The target is a bacterial plasmid stabilization protein.

Target sequence: MKFRIEKSFARDVDKIYDKRVLKKLRTIISMFEKVETIYEIPHVKKMEGYNTYYRIKISDYRLGIEMISTKEAILVRFLHRKDIYKYFPRKKQK

Starting nanobody, numbered sequentially along the chain: QVQLQESGGGLVQAGGSLRLSCAASGSTFSSRNYGWYRQAPGKQREFVAISIRGIEIYAGSVKGRFTISRDNAKNTVYLQMNSLEPEDTAVYYCNVFASDRFYWGQGTQVTVSA

Structure prediction before any mutation:
Amino acid sequence: MKFRIEKSFARDVDKIYDKRVLKKLRTIISMFEKVETIYEIPHVKKMEGYNTYYRIKISDYRLGIEMISTKEAILVRFLHRKDIYKYFPRKKQK
Amino acid sequence: QVQLQESGGGLVQAGGSLRLSCAASGSTFSSRNYGWYRQAPGKQREFVAISIRGIEIYAGSVKGRFTISRDNAKNTVYLQMNSLEPEDTAVYYCNVFASDRFYWGQGTQVTVSA
Repeated sequence: MKFRIEKSFARDVDKIYDKRVLKKLRTIISMFEKVETIYEIPHVKKMEGYNTYYRIKISDYRLGIEMISTKEAILVRFLHRKDIYKYFPRKKQK
Repeated sequence: QVQLQESGGGLVQAGGSLRLSCAASGSTFSSRNYGWYRQAPGKQREFVAISIRGIEIYAGSVKGRFTISRDNAKNTVYLQMNSLEPEDTAVYYCNVFASDRFYWGQGTQVTVSA
């Protein structure tokens, strides 16, 4: 499965200094090259009320994902669990 | 402002090696997010190798053959390319995330002959 990185994700990761969290993030990102569906990644959940947004639990952090096709993901946000649901997904349907 | 200049491309026979360099200039080179991408004629630009806060990720087609690295003292990012194949022929671009945006170099041509 292919993936792309948004600048918001790069900005979020630049603020993280906990090496254990970063190593776990590496493990999860490396799985994208190996899996055929997003559901093969541990601790994945589809965002309630959305068709294409998912989050992946990594320690106290959450990786926000947008699926633009069944075979391609965008890494959008990487925020603490206290923050992710305030800022991701970026636009909520009403 | 960051300016990037790639070098080290050229013509090489299959099975050969090249080392690409990406020299960064600007008042401060402190980015921890950088990578290498490539674009073959008529194809979309694809990722080759990226480093995100020291986490290195490789495209499946280059894993085990290519190595990304950085020399902070020289403000330079490298791509060591071993066991080159004709399918590796492309223009190679480095990129760096700095000052809230991605910067791209102008590219360096790599041509791998059979």

Every structure and outcome here is a computational prediction, and none comes from a laboratory measurement.

The first trial is R32S+I55D. In the binder's CDR1, Arg32 has no steady target contact, while Ile55 in CDR2 rests against target Leu22 and Arg26. The pair is predicted to destabilize the complex. The variant cannot be placed with confidence, so the cause is open, although aspartate does remove most of the nonpolar surface that met Leu22.

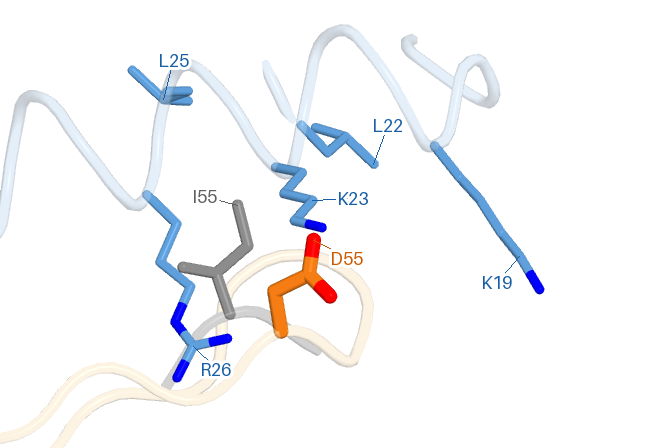
I55D near target Leu22, Lys23 and Arg26, with the old side chain gray, the new one orange and target residues blue. In every panel, a dashed line is a polar contact in that particular model; a bond that most other predictions lack is treated as absent in the text.

R53K+I57K alters CDR2. Binder Arg53 touches target Val13, Asp14 and Leu22 and hydrogen-bonds to the backbone of Asp14 and Ile16, while binder Ile57 meets target Ile29. Together these mutations are expected to reduce affinity. No reliable pose emerges. Lysine may sit poorly against nonpolar Ile29, but the effects cannot be separated.

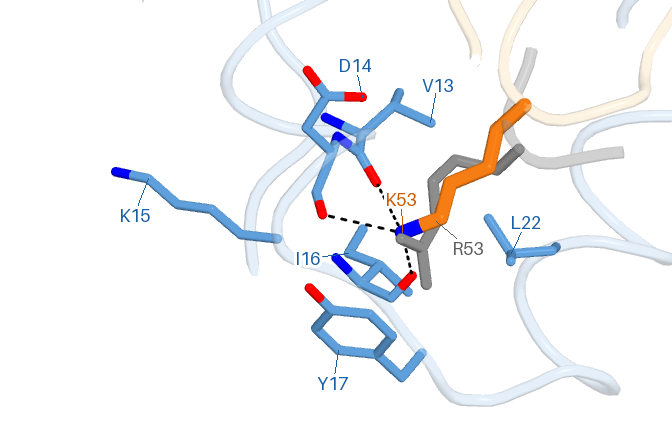
R53K near target Val13, Asp14, Ile16 and Leu22.

I55D+D100L replaces the isoleucine beside target Leu22 and Arg26, along with the CDR3 aspartate that forms a salt bridge with target Arg11. This combination is expected to hurt. The binding mode is uncertain. Leucine cannot make the salt bridge, but either mutation could be responsible.

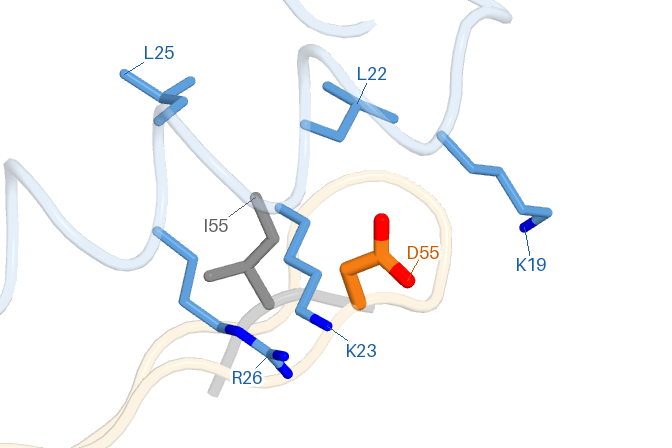
I55D near target Lys19, Leu22 and Arg26.

R32K alone changes the CDR1 arginine that lacks a steady partner. Predicted affinity stays about the same. Lysine finds no partner either, so this conservative swap probably has little to disturb. The starting design remains the current lead.

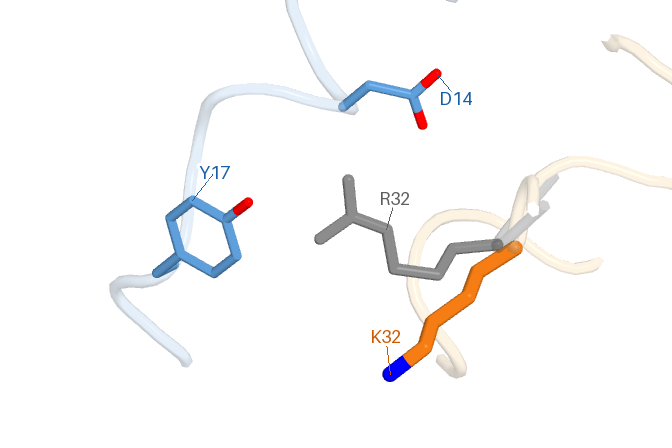
R32K near target Asp14 and Tyr17.

I55V+D100R changes the binder's contact with target Leu22 and Arg26 and its salt bridge to target Arg11. The complex is predicted to be destabilized. With no dependable pose, the reasons are tentative: valine offers less surface than isoleucine, and the new arginine could repel Arg11.

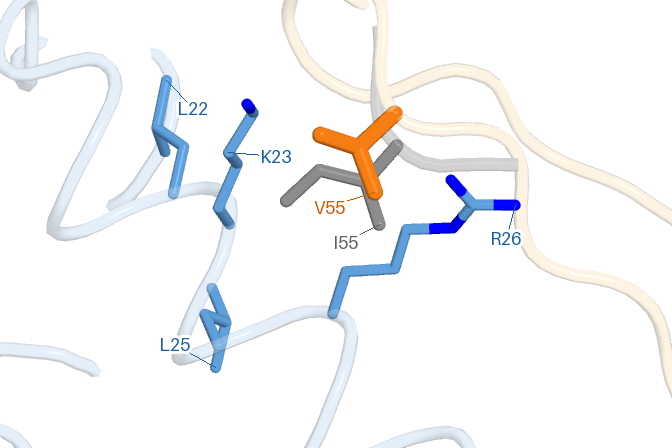
I55V near target Leu22, Lys23 and Arg26.

D100E lengthens the acidic side chain paired with target Arg11. It is expected neither to help nor to hurt, and it is not kept. Glutamate preserves the salt bridge and also lies against Arg11, which suggests that charge matters more here than exact length.

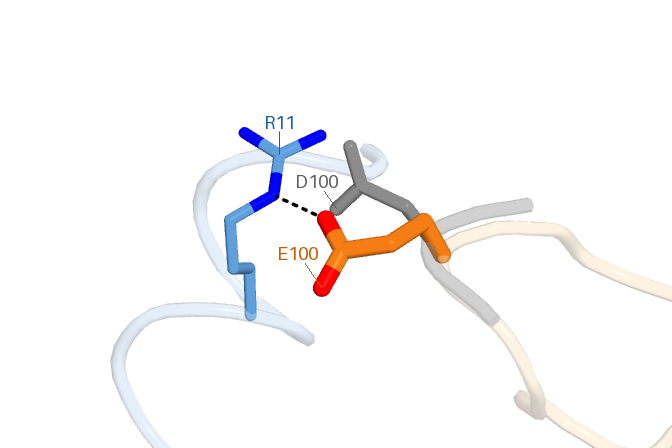
D100E beside target Arg11.

S30N+I52L combines a mutation at a CDR1 serine that has no steady contact with one at a CDR2 isoleucine that touches target Val13. The pair is expected to enhance affinity greatly and becomes the current lead.

Asn30 still has no regular partner, but Leu52 now meets target Phe9. Elsewhere, binder Arg32 gains a salt bridge with target Asp14, and binder Phe47 loses contact with target Glu33. Leucine branches farther from the backbone than isoleucine and may fit this hydrophobic patch better, though neither mutation is tested alone.

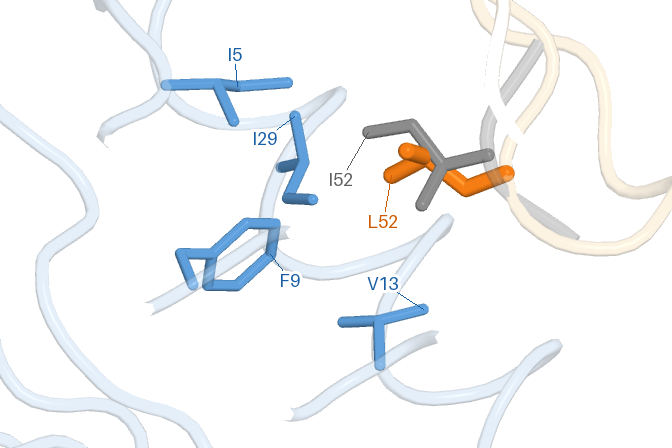
I52L among target Ile5, Phe9, Val13 and Ile29.

F97N replaces a CDR3 ring that lies across target Lys7, Ala10 and Arg11. A large drop in affinity is predicted. Asparagine only grazes Ala10 and Arg11. Binder Ile50 picks up target Ile5, but the binder's Arg32, Ile57 and Gly60 lose their links to target Asp14, Arg26 and Glu33, respectively. The ring probably helps seat the whole nanobody by covering alanine and the carbon stems of the basic residues.

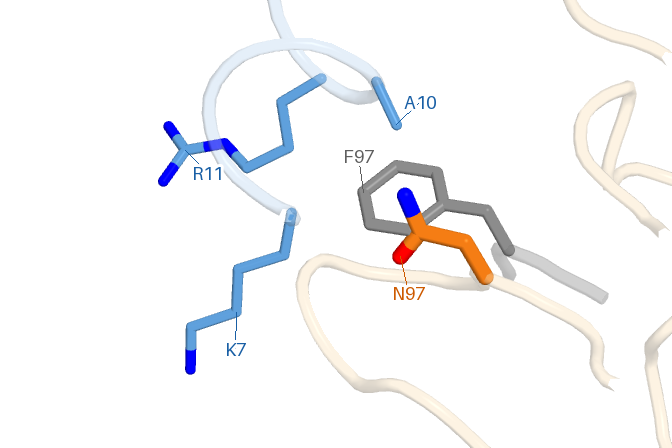
F97N beside target Lys7, Ala10 and Arg11.

D100G removes the side chain that touches target Arg11 and pairs with its charge. This is predicted to destabilize the complex. Glycine makes no lasting contact, and binder Arg32 also loses its salt bridge to target Asp14. Given that glutamate is tolerated, the missing negative charge is a likely cause, though added loop flexibility may contribute.

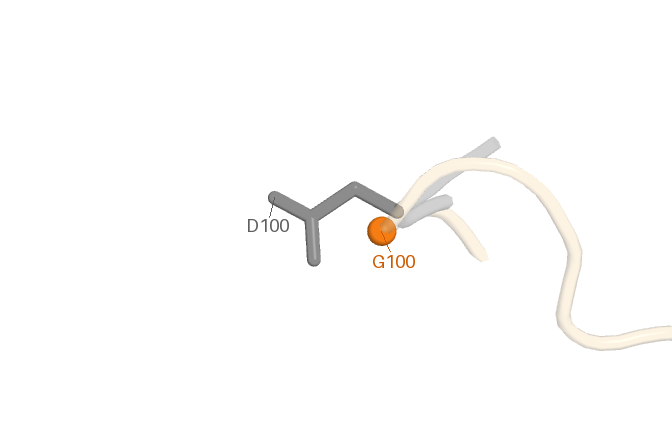
D100G, with the old binder laid onto the new pose and no target residue near enough to draw.

I55E changes a side chain that, in the current lead, touches target Leu22, Lys23 and Arg26. The mutation is expected to help and is carried forward. Glutamate keeps these contacts and adds a salt bridge with Arg26. It is probably long enough to lie along the helix while its tip reaches the positive charge. Aspartate and valine are shorter, but they appear only alongside other mutations, so their effects here remain unclear.

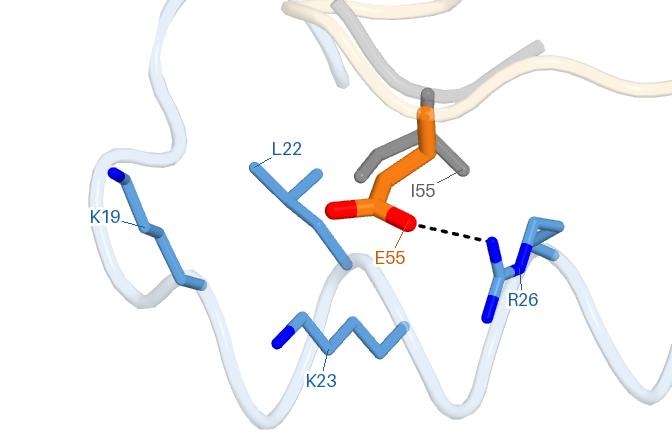
I55E beside target Leu22, Lys23 and Arg26.

R53G removes a heavily engaged CDR2 side chain. Arg53 now touches target Val13, Asp14, Ile16, Tyr17 and Leu22, hydrogen-bonds to the backbone of Asp14 and Ile16, and forms a salt bridge with Asp14. The change is predicted to stabilize the complex, giving a new current lead.

Glycine only brushes Val13 and Leu22, but CDR1 gains hydrogen bonds. Binder Ser31 bonds to target Asp14, while binder Arg32 bonds to the Val13 backbone and, through its own backbone, to Asp14. Arg53 may have been occupying space that CDR1 uses better.

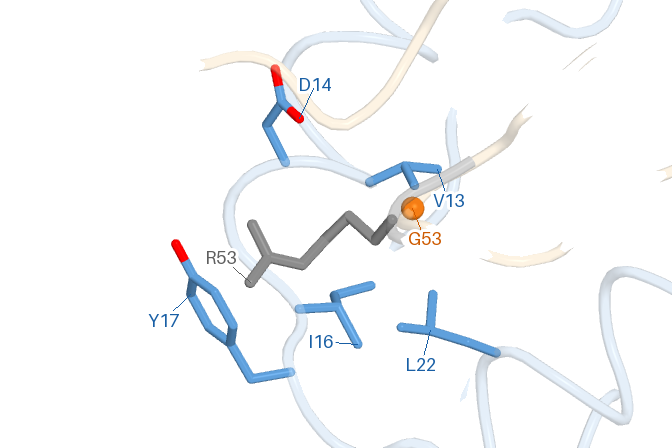
R53G near target Val13, Asp14, Ile16, Tyr17 and Leu22.

G53H puts a ring where glycine makes only light contact with target Val13 and Leu22. Affinity is expected to fall. Histidine hydrogen-bonds to the target backbone at Val13, Asp14 and Ile16 and touches Asp14, Tyr17 and Leu22, yet the newly gained bonds from binder Ser31 and Arg32 disappear. This supports the idea that the loops compete for the site, so a residue can gain contacts at the expense of the whole interface.

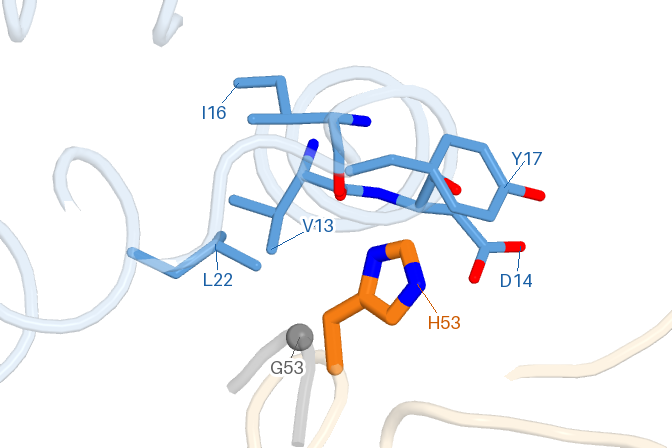
G53H near target Val13, Asp14, Ile16 and Tyr17.

G53Y places a larger ring at the same glycine, next to target Val13 and Leu22. It is expected to hurt severely. The prediction settles on no trustworthy arrangement, so specific contacts cannot be blamed, but crowding would fit the results for arginine and histidine.

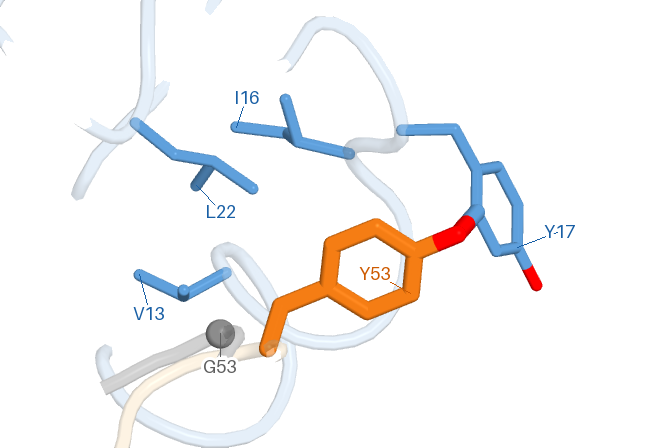
G53Y near target Val13, Ile16, Tyr17 and Leu22.

L52K replaces the binder leucine that now nestles against target Ile5 and Phe9. The prediction is a strongly destabilized complex. The variant's placement is unreliable, but the likely problem is the cost of burying a charge among hydrophobic side chains.

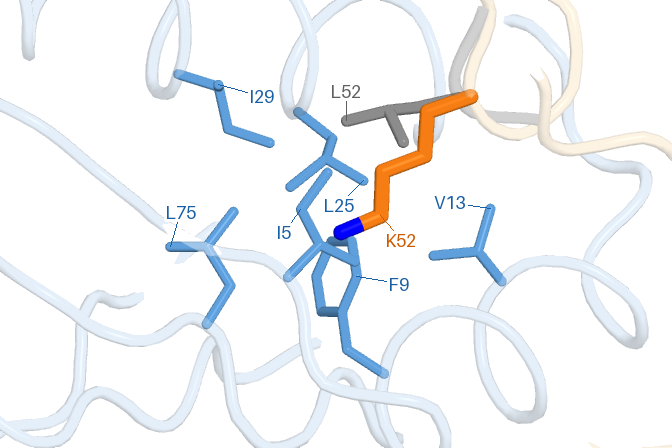
L52K, with the variant laid onto the earlier design's pose, near target Ile5, Phe9, Val13 and Ile29.

A59R enlarges a CDR2 residue that just skims target Glu33. Little change in affinity is expected, and the current lead stands. Arginine also only skims Glu33 and forms no salt bridge. Nearby opposite charges seem to offer little unless the geometry lets them pair.

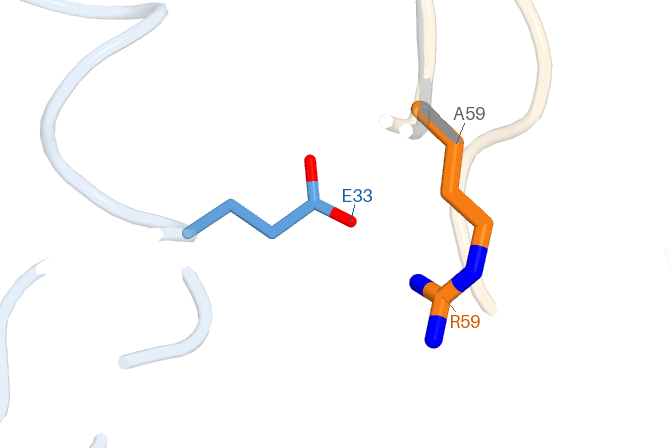
A59R near target Glu33.

N33V replaces a CDR1 asparagine that touches target Ala10 and hydrogen-bonds to its backbone and to target Asp14. The predicted stability of the complex is essentially unchanged, and the mutation is not adopted. Valine contacts Ala10 and Val13 of the target. Meanwhile, binder Arg32 loses its bond to the Val13 backbone, and binder Leu52 loses target Ile5. The new nonpolar contact may roughly offset these losses and the missing asparagine bonds.

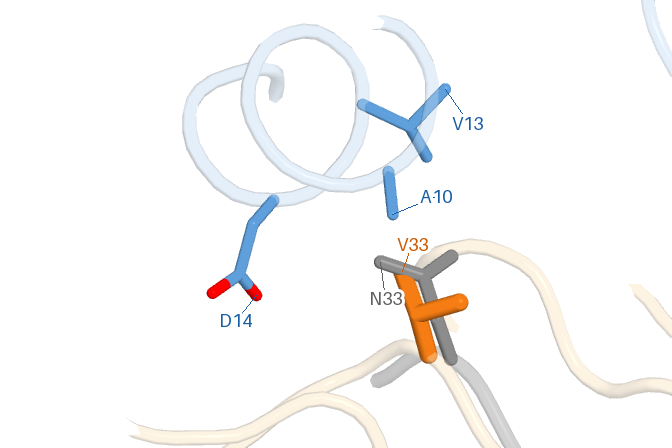
N33V beside target Ala10, Val13 and Asp14.

The best design carries S30N+I52L+R53G+I55E. It has a confidently modelled interface and is expected to bind far more strongly than the starting nanobody.

Final sequence: QVQLQESGGGLVQAGGSLRLSCAASGSTFNSRNYGWYRQAPGKQREFVAISLGGEEIYAGSVKGRFTISRDNAKNTVYLQMNSLEPEDTAVYYCNVFASDRFYWGQGTQVTVSA

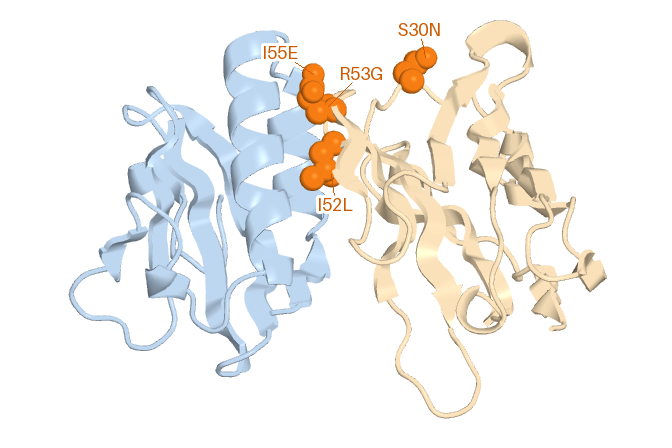
The final complex, with the target pale blue, the binder pale orange and side chains that differ from the start as orange spheres.

For this target, the predictions favor hydrophobic contacts flanked by well-placed acids. Binder position 52 suits leucine against target Ile5 and Phe9, and position 97 suits phenylalanine across target Lys7, Ala10 and Arg11. Glutamate at 55 pairs with target Arg26, and either aspartate or glutamate at 100 pairs with target Arg11. Glycine is preferred at 53, apparently leaving room for binder Ser31 and Arg32 to hydrogen-bond around target Asp14. Position 33 accepts asparagine or valine, and 59 accepts alanine or arginine.

Other modelled contacts are never tested on their own: binder Phe47 and Ile50 meet target Phe3, binder Ile57 meets target Arg26 and Ile29, and binder Phe102 covers target Ile5 to Lys7 and Ala10. The predictions argue against burying a charge at 52, adding bulk at 53, replacing the ring at 97 with a small polar group, or removing the acid at 100.